Mutations in a nanobody designed against Ta1429

The target was UPF0159 protein Ta1429 from Thermoplasma acidophilum.

Target sequence: EKVRLIKYSNEREEMQKVLALLMYPFAEDASGIISRIKAMELSEASAILERIRDLRKNRRMKVGRPFEAVNYVFEVTTNYGAFRDLQRHRFLSIVRKPLTVSYGFDVPPIIAKMPDLSEEYAEAMKDAERVYRIIKERYGAWIAQYAVPFAYRYPVVFTTNLAEATYFIELRSTPQAHFDLRDIAIRMYNEIKSVHPSLAGIIKFV

Starting nanobody, numbered sequentially rather than by an antibody scheme: QVQLVESGGALVQPGGSLRLSCAASGFTFSSYTMRWYRQAPGKEREWVAGITGDSGLYNYEDSVEGRFTISRDDARNTVYLQMNSLKPEDTAVYYCTKEYYKGNEYYTSYYWGQGTQVTVSS

The predicted pose of the binder on its target:
Amino acid sequence: EKVRLIKYSNEREEMQKVLALLMYPFAEDASGIISRIKAMELSEASAILERIRDLRKNRRMKVGRPFEAVNYVFEVTTNYGAFRDLQRHRFLSIVRKPLTVSYGFDVPPIIAKMPDLSEEYAEAMKDAERVYRIIKERYGAWIAQYAVPFAYRYPVVFTTNLAEATYFIELRSTPQAHFDLRDIAIRMYNEIKSVHPSLAGIIKFV
Amino acid sequence: QVQLVESGGALVQPGGSLRLSCAASGFTFSSYTMRWYRQAPGKEREWVAGITGDSGLYNYEDSVEGRFTISRDDARNTVYLQMNSLKPEDTAVYYCTKEYYKGNEYYTSYYWGQGTQVTVSS
């Protein structure tokens, strides 16, 4: 999979955390808020989140800092060019694998439309792969990385939070975004929706 | 020991309906988020619908919302996908999966079984 949601927390617990942080500035007592939130029906918690979603009128209206409390670990497998653009966002990187030929390569759309050029492109990638294997066998994987073309994919694991993910997804899901980043953003959005149906509602401008 | 078996795929005409089933065994079904994915020929696998444990919340990929309904029957350890107003672009192999719990954290599963084929064509 191009985008994998590796790790997340229970949605009810995450909703409770977010609501407690949202309500704290208006409370006389932190323990009273925690008790009320724990007693709250899931449908009531969801309704509050929907109202917060509704107050966001455009993508420039950031979600509040309470949503920084919801954390995710993602693995994204993409070409090096798209990875450099991902690095521009302040994701918390955990682990990066060495570049390798094991995950295949991407063919740029303009080349994919031209059969003869696509074939030449694929042969060039296969040639680079042969060189990679020779270098890896003789000098090891770290040195062999230098033979891996930018079109090859590799996985990157990173941690983010719902506030940062919302910003990234809403920025990069627009038609103006590079197609690789747009695809990654939409896939991250869908993975969050799949495990956090209510919290994903804050991600409005997809 | 964990098993998920998809069934209910068939050939249908555009506008038709199908109900897919995912029978689960080997775990406490009611505690886990269950998800449906699909993969069309030559395309990446994509998420379709999810339903949280304890018969909680659900959500859908935008293109199927309003047409597909996910549900679960915890007594039968089964999750369903009711698919209405089917379109040719819904043609795919459909897969179910569950989350797993380890070290007080939840993880998604991306290991796929056989799936069930849905074909929408005249």
């Amino acid at each position: 999979e191009k985008v994998r949601l590796i790790k997340y927390s229970n949605e009810r617990e995450e909703m409770q955390k977010v609501l407690a942080l949202l309500m704290y500035p208006f409370a006389e007592d932190a323990s009273g808020i925690i008790s009320r939130i724990k007693a709250m029906e899931l449908s009531e918690a969801s309704a509050i989140l929907e109202r917060i979603r509704d107050l966001r009128k455009n993508r420039r209206m950031k979600v509040g800092r309470p949503f920084e409390a919801v954390n995710y670990v993602f693995e994204v497998t993409t070409n090096y060019g798209a990875f450099r653009d991902l690095q521009r966002h302040r994701f918390l990187s955990i682990v990066r694998k060495p570049l390798t030929v094991s995950y295949g390569f991407d063919v740029p759309p303009i080349i994919a439309k031209m059969p003869d050029l696509s074939e030449e492109y694929a042969e060039a990638m296969k040639d680079a792969e042969r060189v990679y294997r020779i270098i890896k066998e003789r000098y090891g994987a770290w040195i062999a990385q230098y033979a891996v073309p930018f079109a090859y994919r590799y996985p990157v694991v990173f941690t983010t939070n719902l506030a940062e993910a919302t910003y990234f997804i809403e920025l990069r899901s627009t038609p103006q975004a590079h197609f690789d980043l747009r695809d990654i953003a939409i896939r991250m959005y869908n993975e969050i929706k799949s495990v956090h149906p209510s919290l994903a509602g804050i991600i409005k401008f997809v | 020991q964990v098993q998920l078996v998809e069934s209910g795929g068939a050939l249908v005409q555009p506008g038709g309906s199908l109900r897919l089933s995912c029978a689960a065994s080997g775990f406490t079904f009611s505690s886990y988020t269950m998800r449906w994915y699909r993969q069309a020929p030559g395309k990446e696998r994509e998420w379709v619908a999810g339903i949280t444990g304890d018969s909680g919340l659900y959500n859908y990929e935008d293109s199927v919302e309003g047409r597909f309904t996910i549900s679960r029957d915890d007594a039968r350890n089964t999750v369903y996908l009711q698919m209405n107003s089917l379109k040719p672009e819904d043609t795919a192999v459909y897969y179910c999966t569950k989350e797993y719990y380890k070290g007080n954290e939840y993880y998604t599963s991306y290991y796929w079984g056989q799936g069930t084929q849905v074909t929408v064509s005249s």

All structures and outcomes here were predicted by computation, and none was measured in an experiment.

The first mutant carried N59A in CDR2, where Asn59 only grazed the target's Lys193 and Pro197. It was predicted to keep about the affinity of its parent, the starting nanobody. Ala59 rested against both target residues, suggesting that the amide had contributed little. The mutation was not kept.

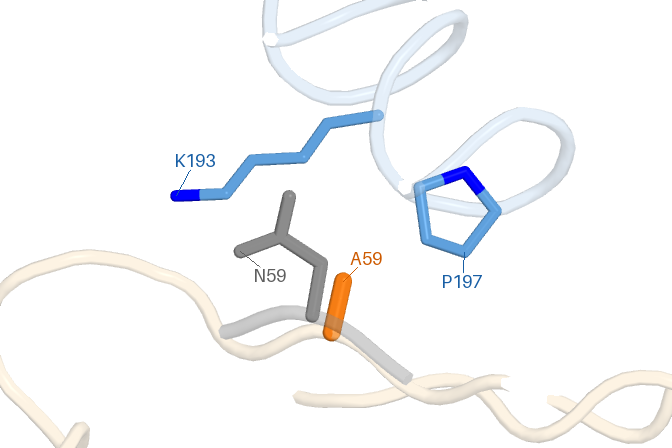
N59A beside target Lys193 and Pro197, with the old side chain gray, the new one orange and target residues blue. Each close-up shows one of several predicted models, with close polar atoms joined by dashes; the text goes by what most predictions agree on, which may be fewer bonds.

N59S replaced the same loosely engaged asparagine with serine. In silico, this raised affinity, and the mutant became the parent. Ser59 lay against the target's Lys193 and hydrogen-bonded to its backbone. Since alanine had made little difference, the benefit probably came from the hydroxyl rather than from smaller size alone.

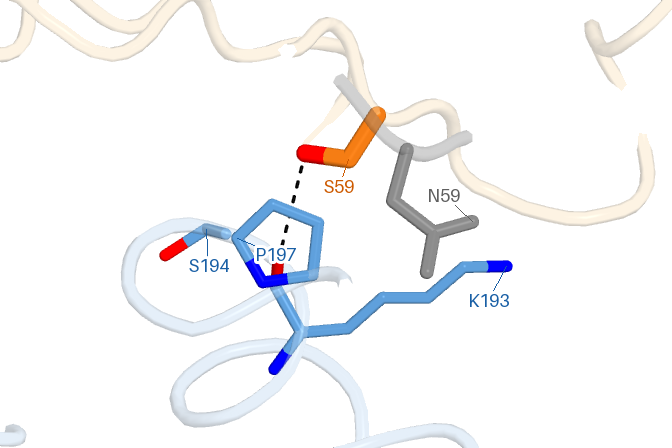
N59S with target Lys193, Ser194 and Pro197.

Y106F removed a hydroxyl in CDR3, where Tyr106 shared a backbone hydrogen bond with the target's Tyr8 and lay across Tyr8, Ser9 and Asn10. After this mutation, predicted affinity was far lower, and the parent stayed. The nanobody could no longer be placed reliably on the target. The hydroxyl seemed to matter, although the parent's contacts did not explain why.

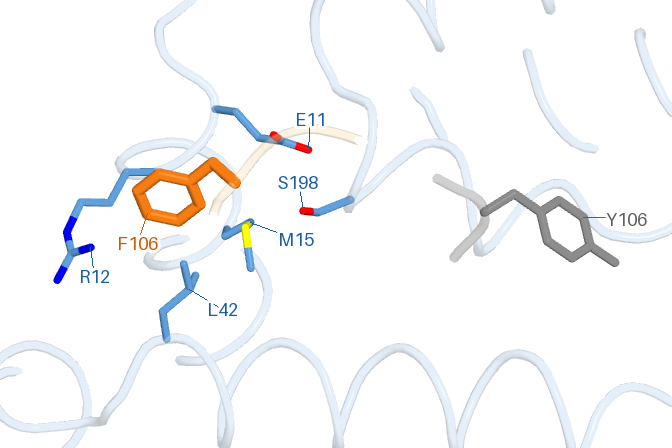
Y106F, with the parent superimposed, near target Glu11, Arg12, Met15, Leu42 and Ser198.

The next mutant paired Y106F with E99F, also in CDR3. Glu99 had touched the target's Tyr8 and formed a hydrogen bond with it. This variant was predicted to lose much of the parent's affinity and was dropped. Its binding mode was uncertain. Phenylalanine could not have supplied the glutamate's hydrogen bond, but Y106F was damaging by itself, so the effect of E99F remained unknown.

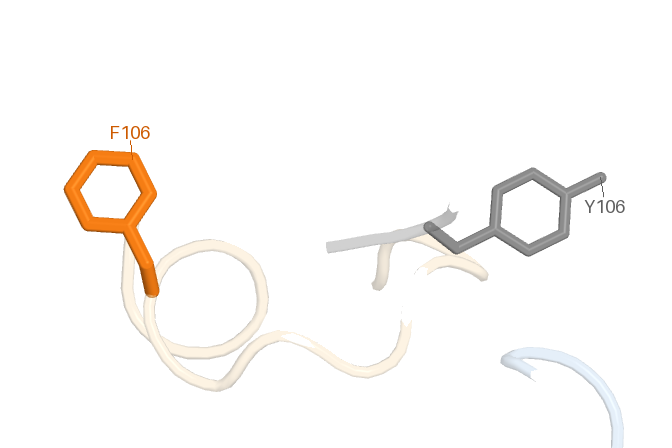
Y106F in the E99F/Y106F mutant, with the parent superimposed.

R35Y and Y106N changed the same tyrosine together with Arg35 in CDR1. The arginine had formed a salt bridge with the target's Glu191, hydrogen-bonded to Ser194 and touched Val195. In the calculations, the pair lowered affinity sharply and was discarded. No dependable complex emerged. Losing the charge pair, the aromatic ring at 106 or both could have been responsible.

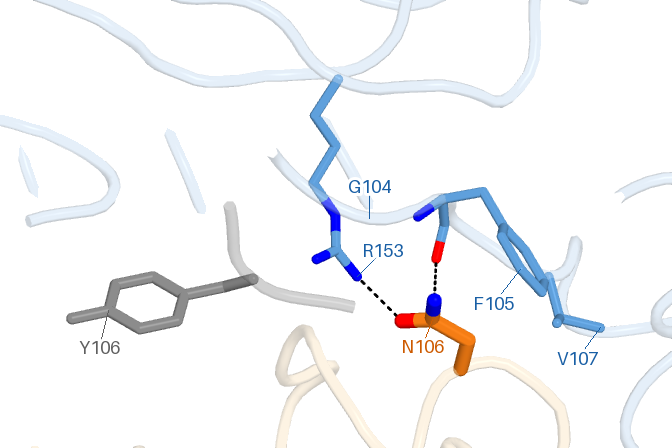
Y106N, with the parent superimposed, near target Gly104, Phe105, Val107 and Arg153.

Y58T and Y106W shrank a CDR2 residue that only brushed the target's Pro197 and enlarged the ring lying over Tyr8, Ser9 and Asn10. After these mutations, modelled affinity was higher, and both entered the parent. Trp106 preserved the tyrosine's contacts, including the backbone hydrogen bond, while the binder's Thr108 settled against target Leu5 and Tyr8. Tryptophan, like tyrosine and unlike phenylalanine, combines an aromatic face with a hydrogen-bond donor, which may have suited this polar patch. Neither mutation was tried alone, so the credit could not be divided.

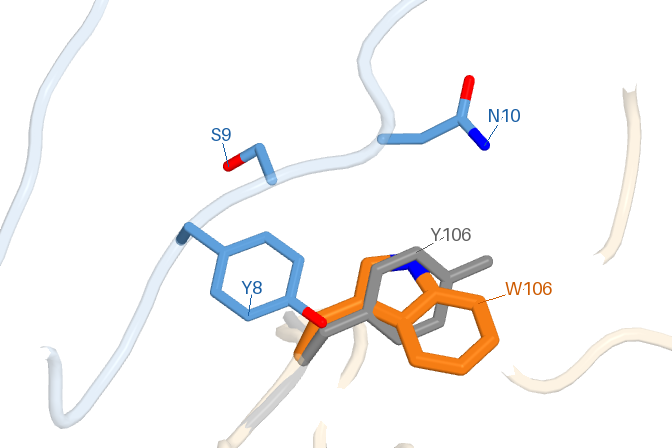
Y106W with target Tyr8, Ser9 and Asn10.

L57T came with T58Y, which restored the tyrosine near the target's Pro197. Leu57 had nestled against that proline and target Leu42. The mutant was predicted to bind far more weakly and was not kept. Thr57 still reached Pro197 but lost Leu42, and the binder's Glu44 and Arg45 lost contacts with target Arg187, although its Glu46 gained a salt bridge there. Threonine was probably too short and polar for the hydrophobic patch, though T58Y may have contributed.

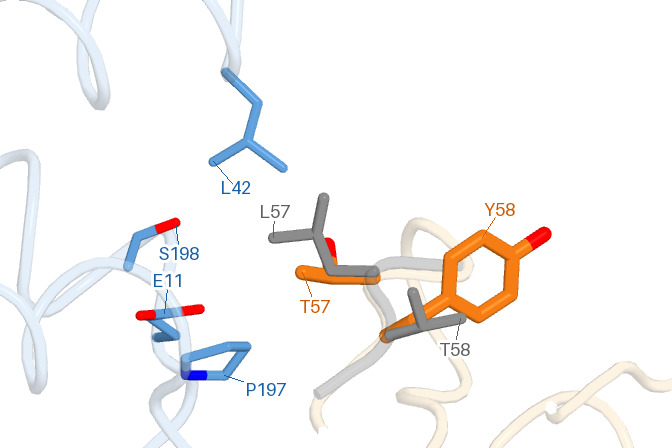
L57T and T58Y with target Glu11, Leu42, Pro197 and Ser198.

T58Y was then combined with S59T, adding a methyl group to the serine that bonded to the backbone of target Lys193. In silico, the pair greatly reduced affinity, leaving the parent in place. The model gave no trustworthy placement. A branched side chain might have crowded that hydrogen bond, but its effect could not be separated from that of T58Y.

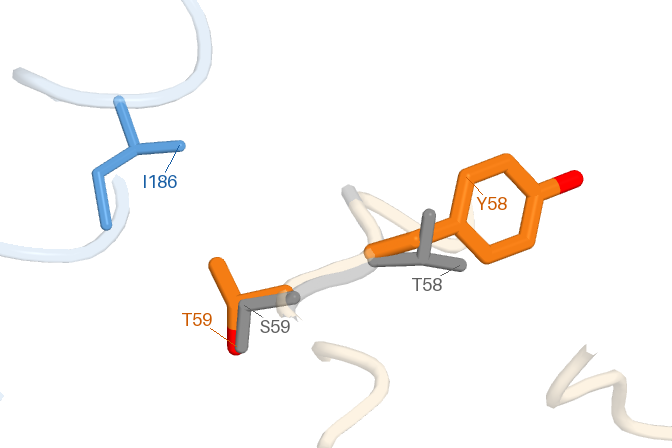
S59T and T58Y, with the parent superimposed, near target Ile186.

Another mutant joined T58Y to W106S, replacing the ring that covered target Tyr8, Ser9 and Asn10. Afterwards, computed affinity was much lower, and the mutant was set aside. Its position on the target was unresolved. Serine offered a hydroxyl without a ring, so the result was consistent with a need for aromatic bulk at 106, again with T58Y as a possible contributor.

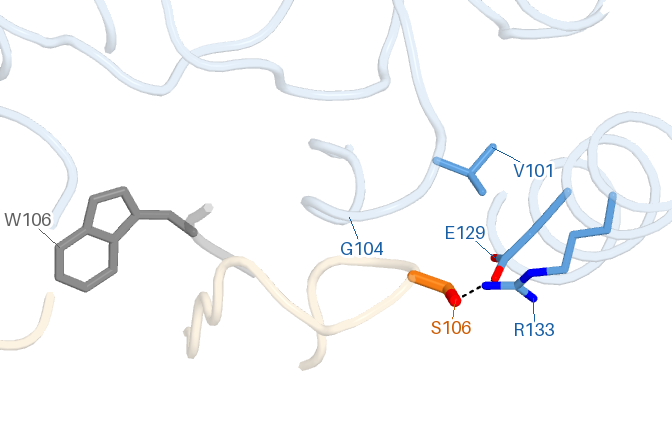
W106S, with the parent superimposed, near target Val101, Gly104, Glu129 and Arg133.

T58Y was also paired with Y107W in CDR3, where Tyr107 leaned on Ile6 and Lys7 of a target strand. This variant was predicted to lose a great deal of affinity and was dropped. There was no reliable complex to inspect. Tryptophan may have been too bulky here, but all four mutants restoring Tyr58 had fared badly. That tyrosine remained a suspect, even though earlier parents had accommodated it.

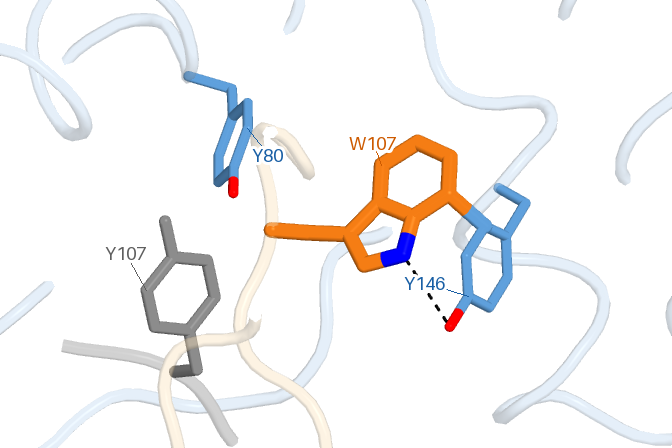
Y107W, with the parent superimposed, near target Tyr80 and Tyr146.

E99D and Y110W shortened the acid bonded to target Tyr8 and enlarged another CDR3 ring. Tyr110 had touched the target's Glu1, Arg4 and Glu191, with hydrogen bonds to Glu191 and the Leu5 backbone. In silico, the pair raised affinity slightly, and this mutant became the parent. Asp99 retained the bond to Tyr8. Trp110 gave up the hydrogen bond to Glu191 but kept the one to Leu5 and now packed against that residue too. Broader packing may have outweighed the lost bond, although neither mutation was isolated.

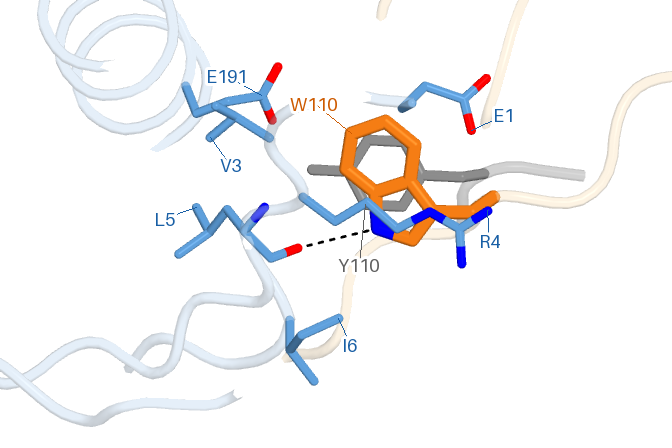
Y110W with target Glu1, Val3, Arg4, Leu5, Ile6 and Glu191.

R35H and Y107Q altered the arginine paired with target Glu191 and the tyrosine resting on target Lys7. After these mutations, predicted affinity was far lower, and the parent was retained. No convincing binding mode was found. Histidine is shorter than arginine and mostly uncharged, so it probably could not maintain the salt bridge. Removing the ring at 107 may also have hurt.

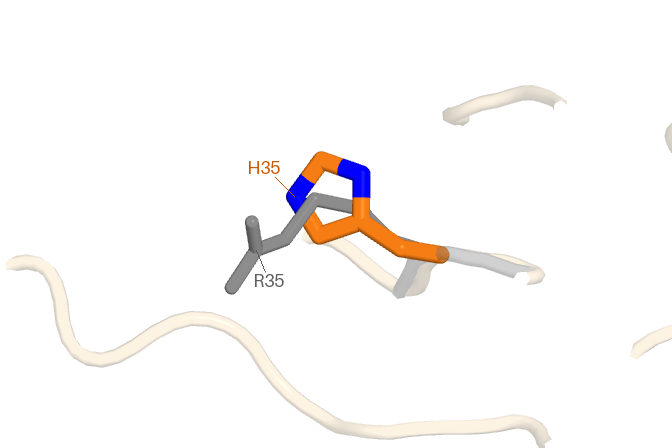
R35H in the R35H/Y107Q mutant, with the parent superimposed.

S55E introduced an acid in CDR2, where Ser55 scarcely reached the target's Arg12 and Leu42. The variant was expected to bind about as well as the parent and was not adopted. Glu55 formed a salt bridge with Arg12 and lay against Leu42, while the binder's Arg35 lost its packing on target Ser194. The new charge pair may only have repaid the cost of shedding water and immobilizing a flexible side chain.

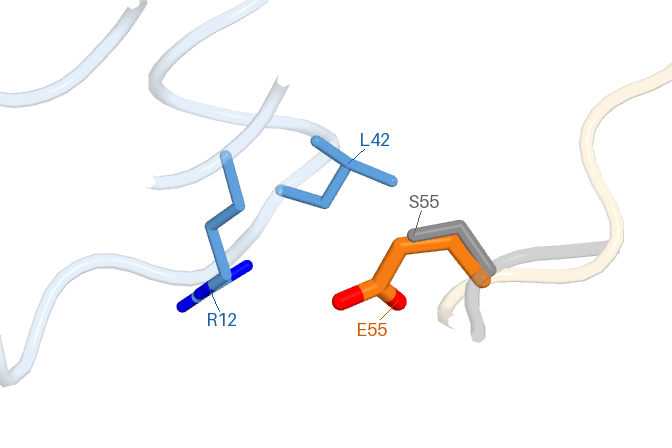
S55E with target Arg12 and Leu42.

T33V and T58V each exchanged a hydroxyl for a methyl group. Thr33 in CDR1 had skimmed the target's Tyr8 and Ser194, and Thr58 its Pro197. In silico, the pair left affinity essentially unchanged, and the parent stayed. Both valines remained in marginal contact, with Val33 also approaching target Val195. Neither hydroxyl appeared to be important.

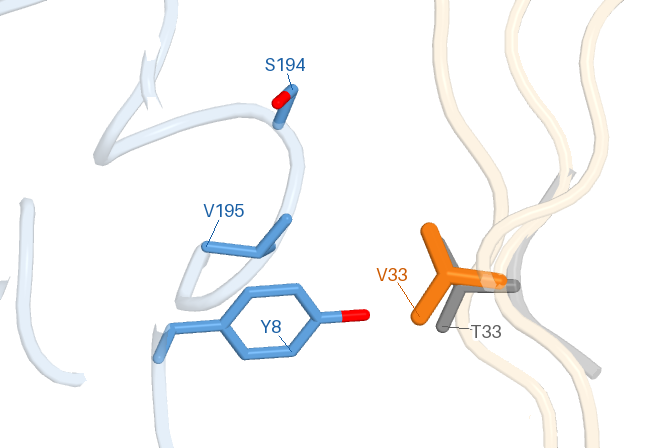
T33V with target Tyr8, Ser194 and Val195.

The best design of the series carried Y58T, N59S, E99D, Y106W and Y110W. It had a confidently modelled interface and was predicted to bind far better than the starting nanobody.

Its sequence was: QVQLVESGGALVQPGGSLRLSCAASGFTFSSYTMRWYRQAPGKEREWVAGITGDSGLTSYEDSVEGRFTISRDDARNTVYLQMNSLKPEDTAVYYCTKDYYKGNEWYTSWYWGQGTQVTVSS

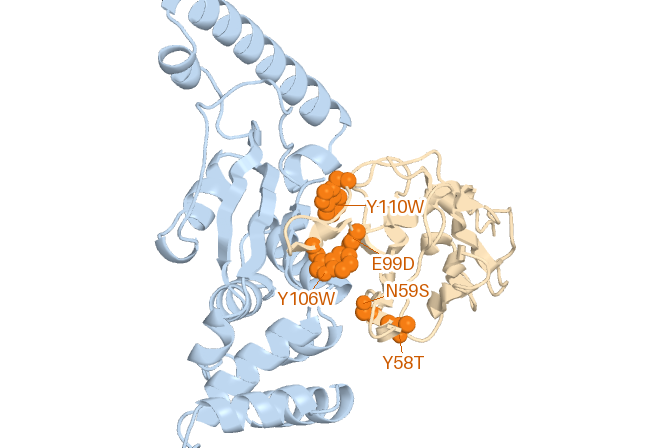
The final complex, with the target pale blue, the binder pale orange and side chains that differ from the start as orange spheres.

Overall, the predictions favored a binder that held both the target's N-terminal strand and its helical surface from Arg187 to Pro197. Along the strand, they favored backbone hydrogen bonds from binder positions 106 and 108, a large ring with a polar group at 106, and Tyr107 against target Lys7. Aspartate at 99 with tryptophan at 110 had a slight edge over glutamate with tyrosine.

On the helical surface, the preferred designs used Arg35 to pair with target Glu191, Leu57 to span target Leu42 and Pro197, and a small hydroxyl at 59 to reach the backbone of target Lys193. The binder's framework residues Tyr37, Arg45, Trp47 and Asp62 also supported the interface but were never varied. Positions 33 and 55 tolerated the changes tried, and threonine or valine suited 58. The predictions argued most directly against phenylalanine at 106. With less certainty, because the mutations came in pairs, they also discouraged small residues at 106, replacing Arg35 or Tyr107, threonine at 57 or 59, and a return to tyrosine at 58.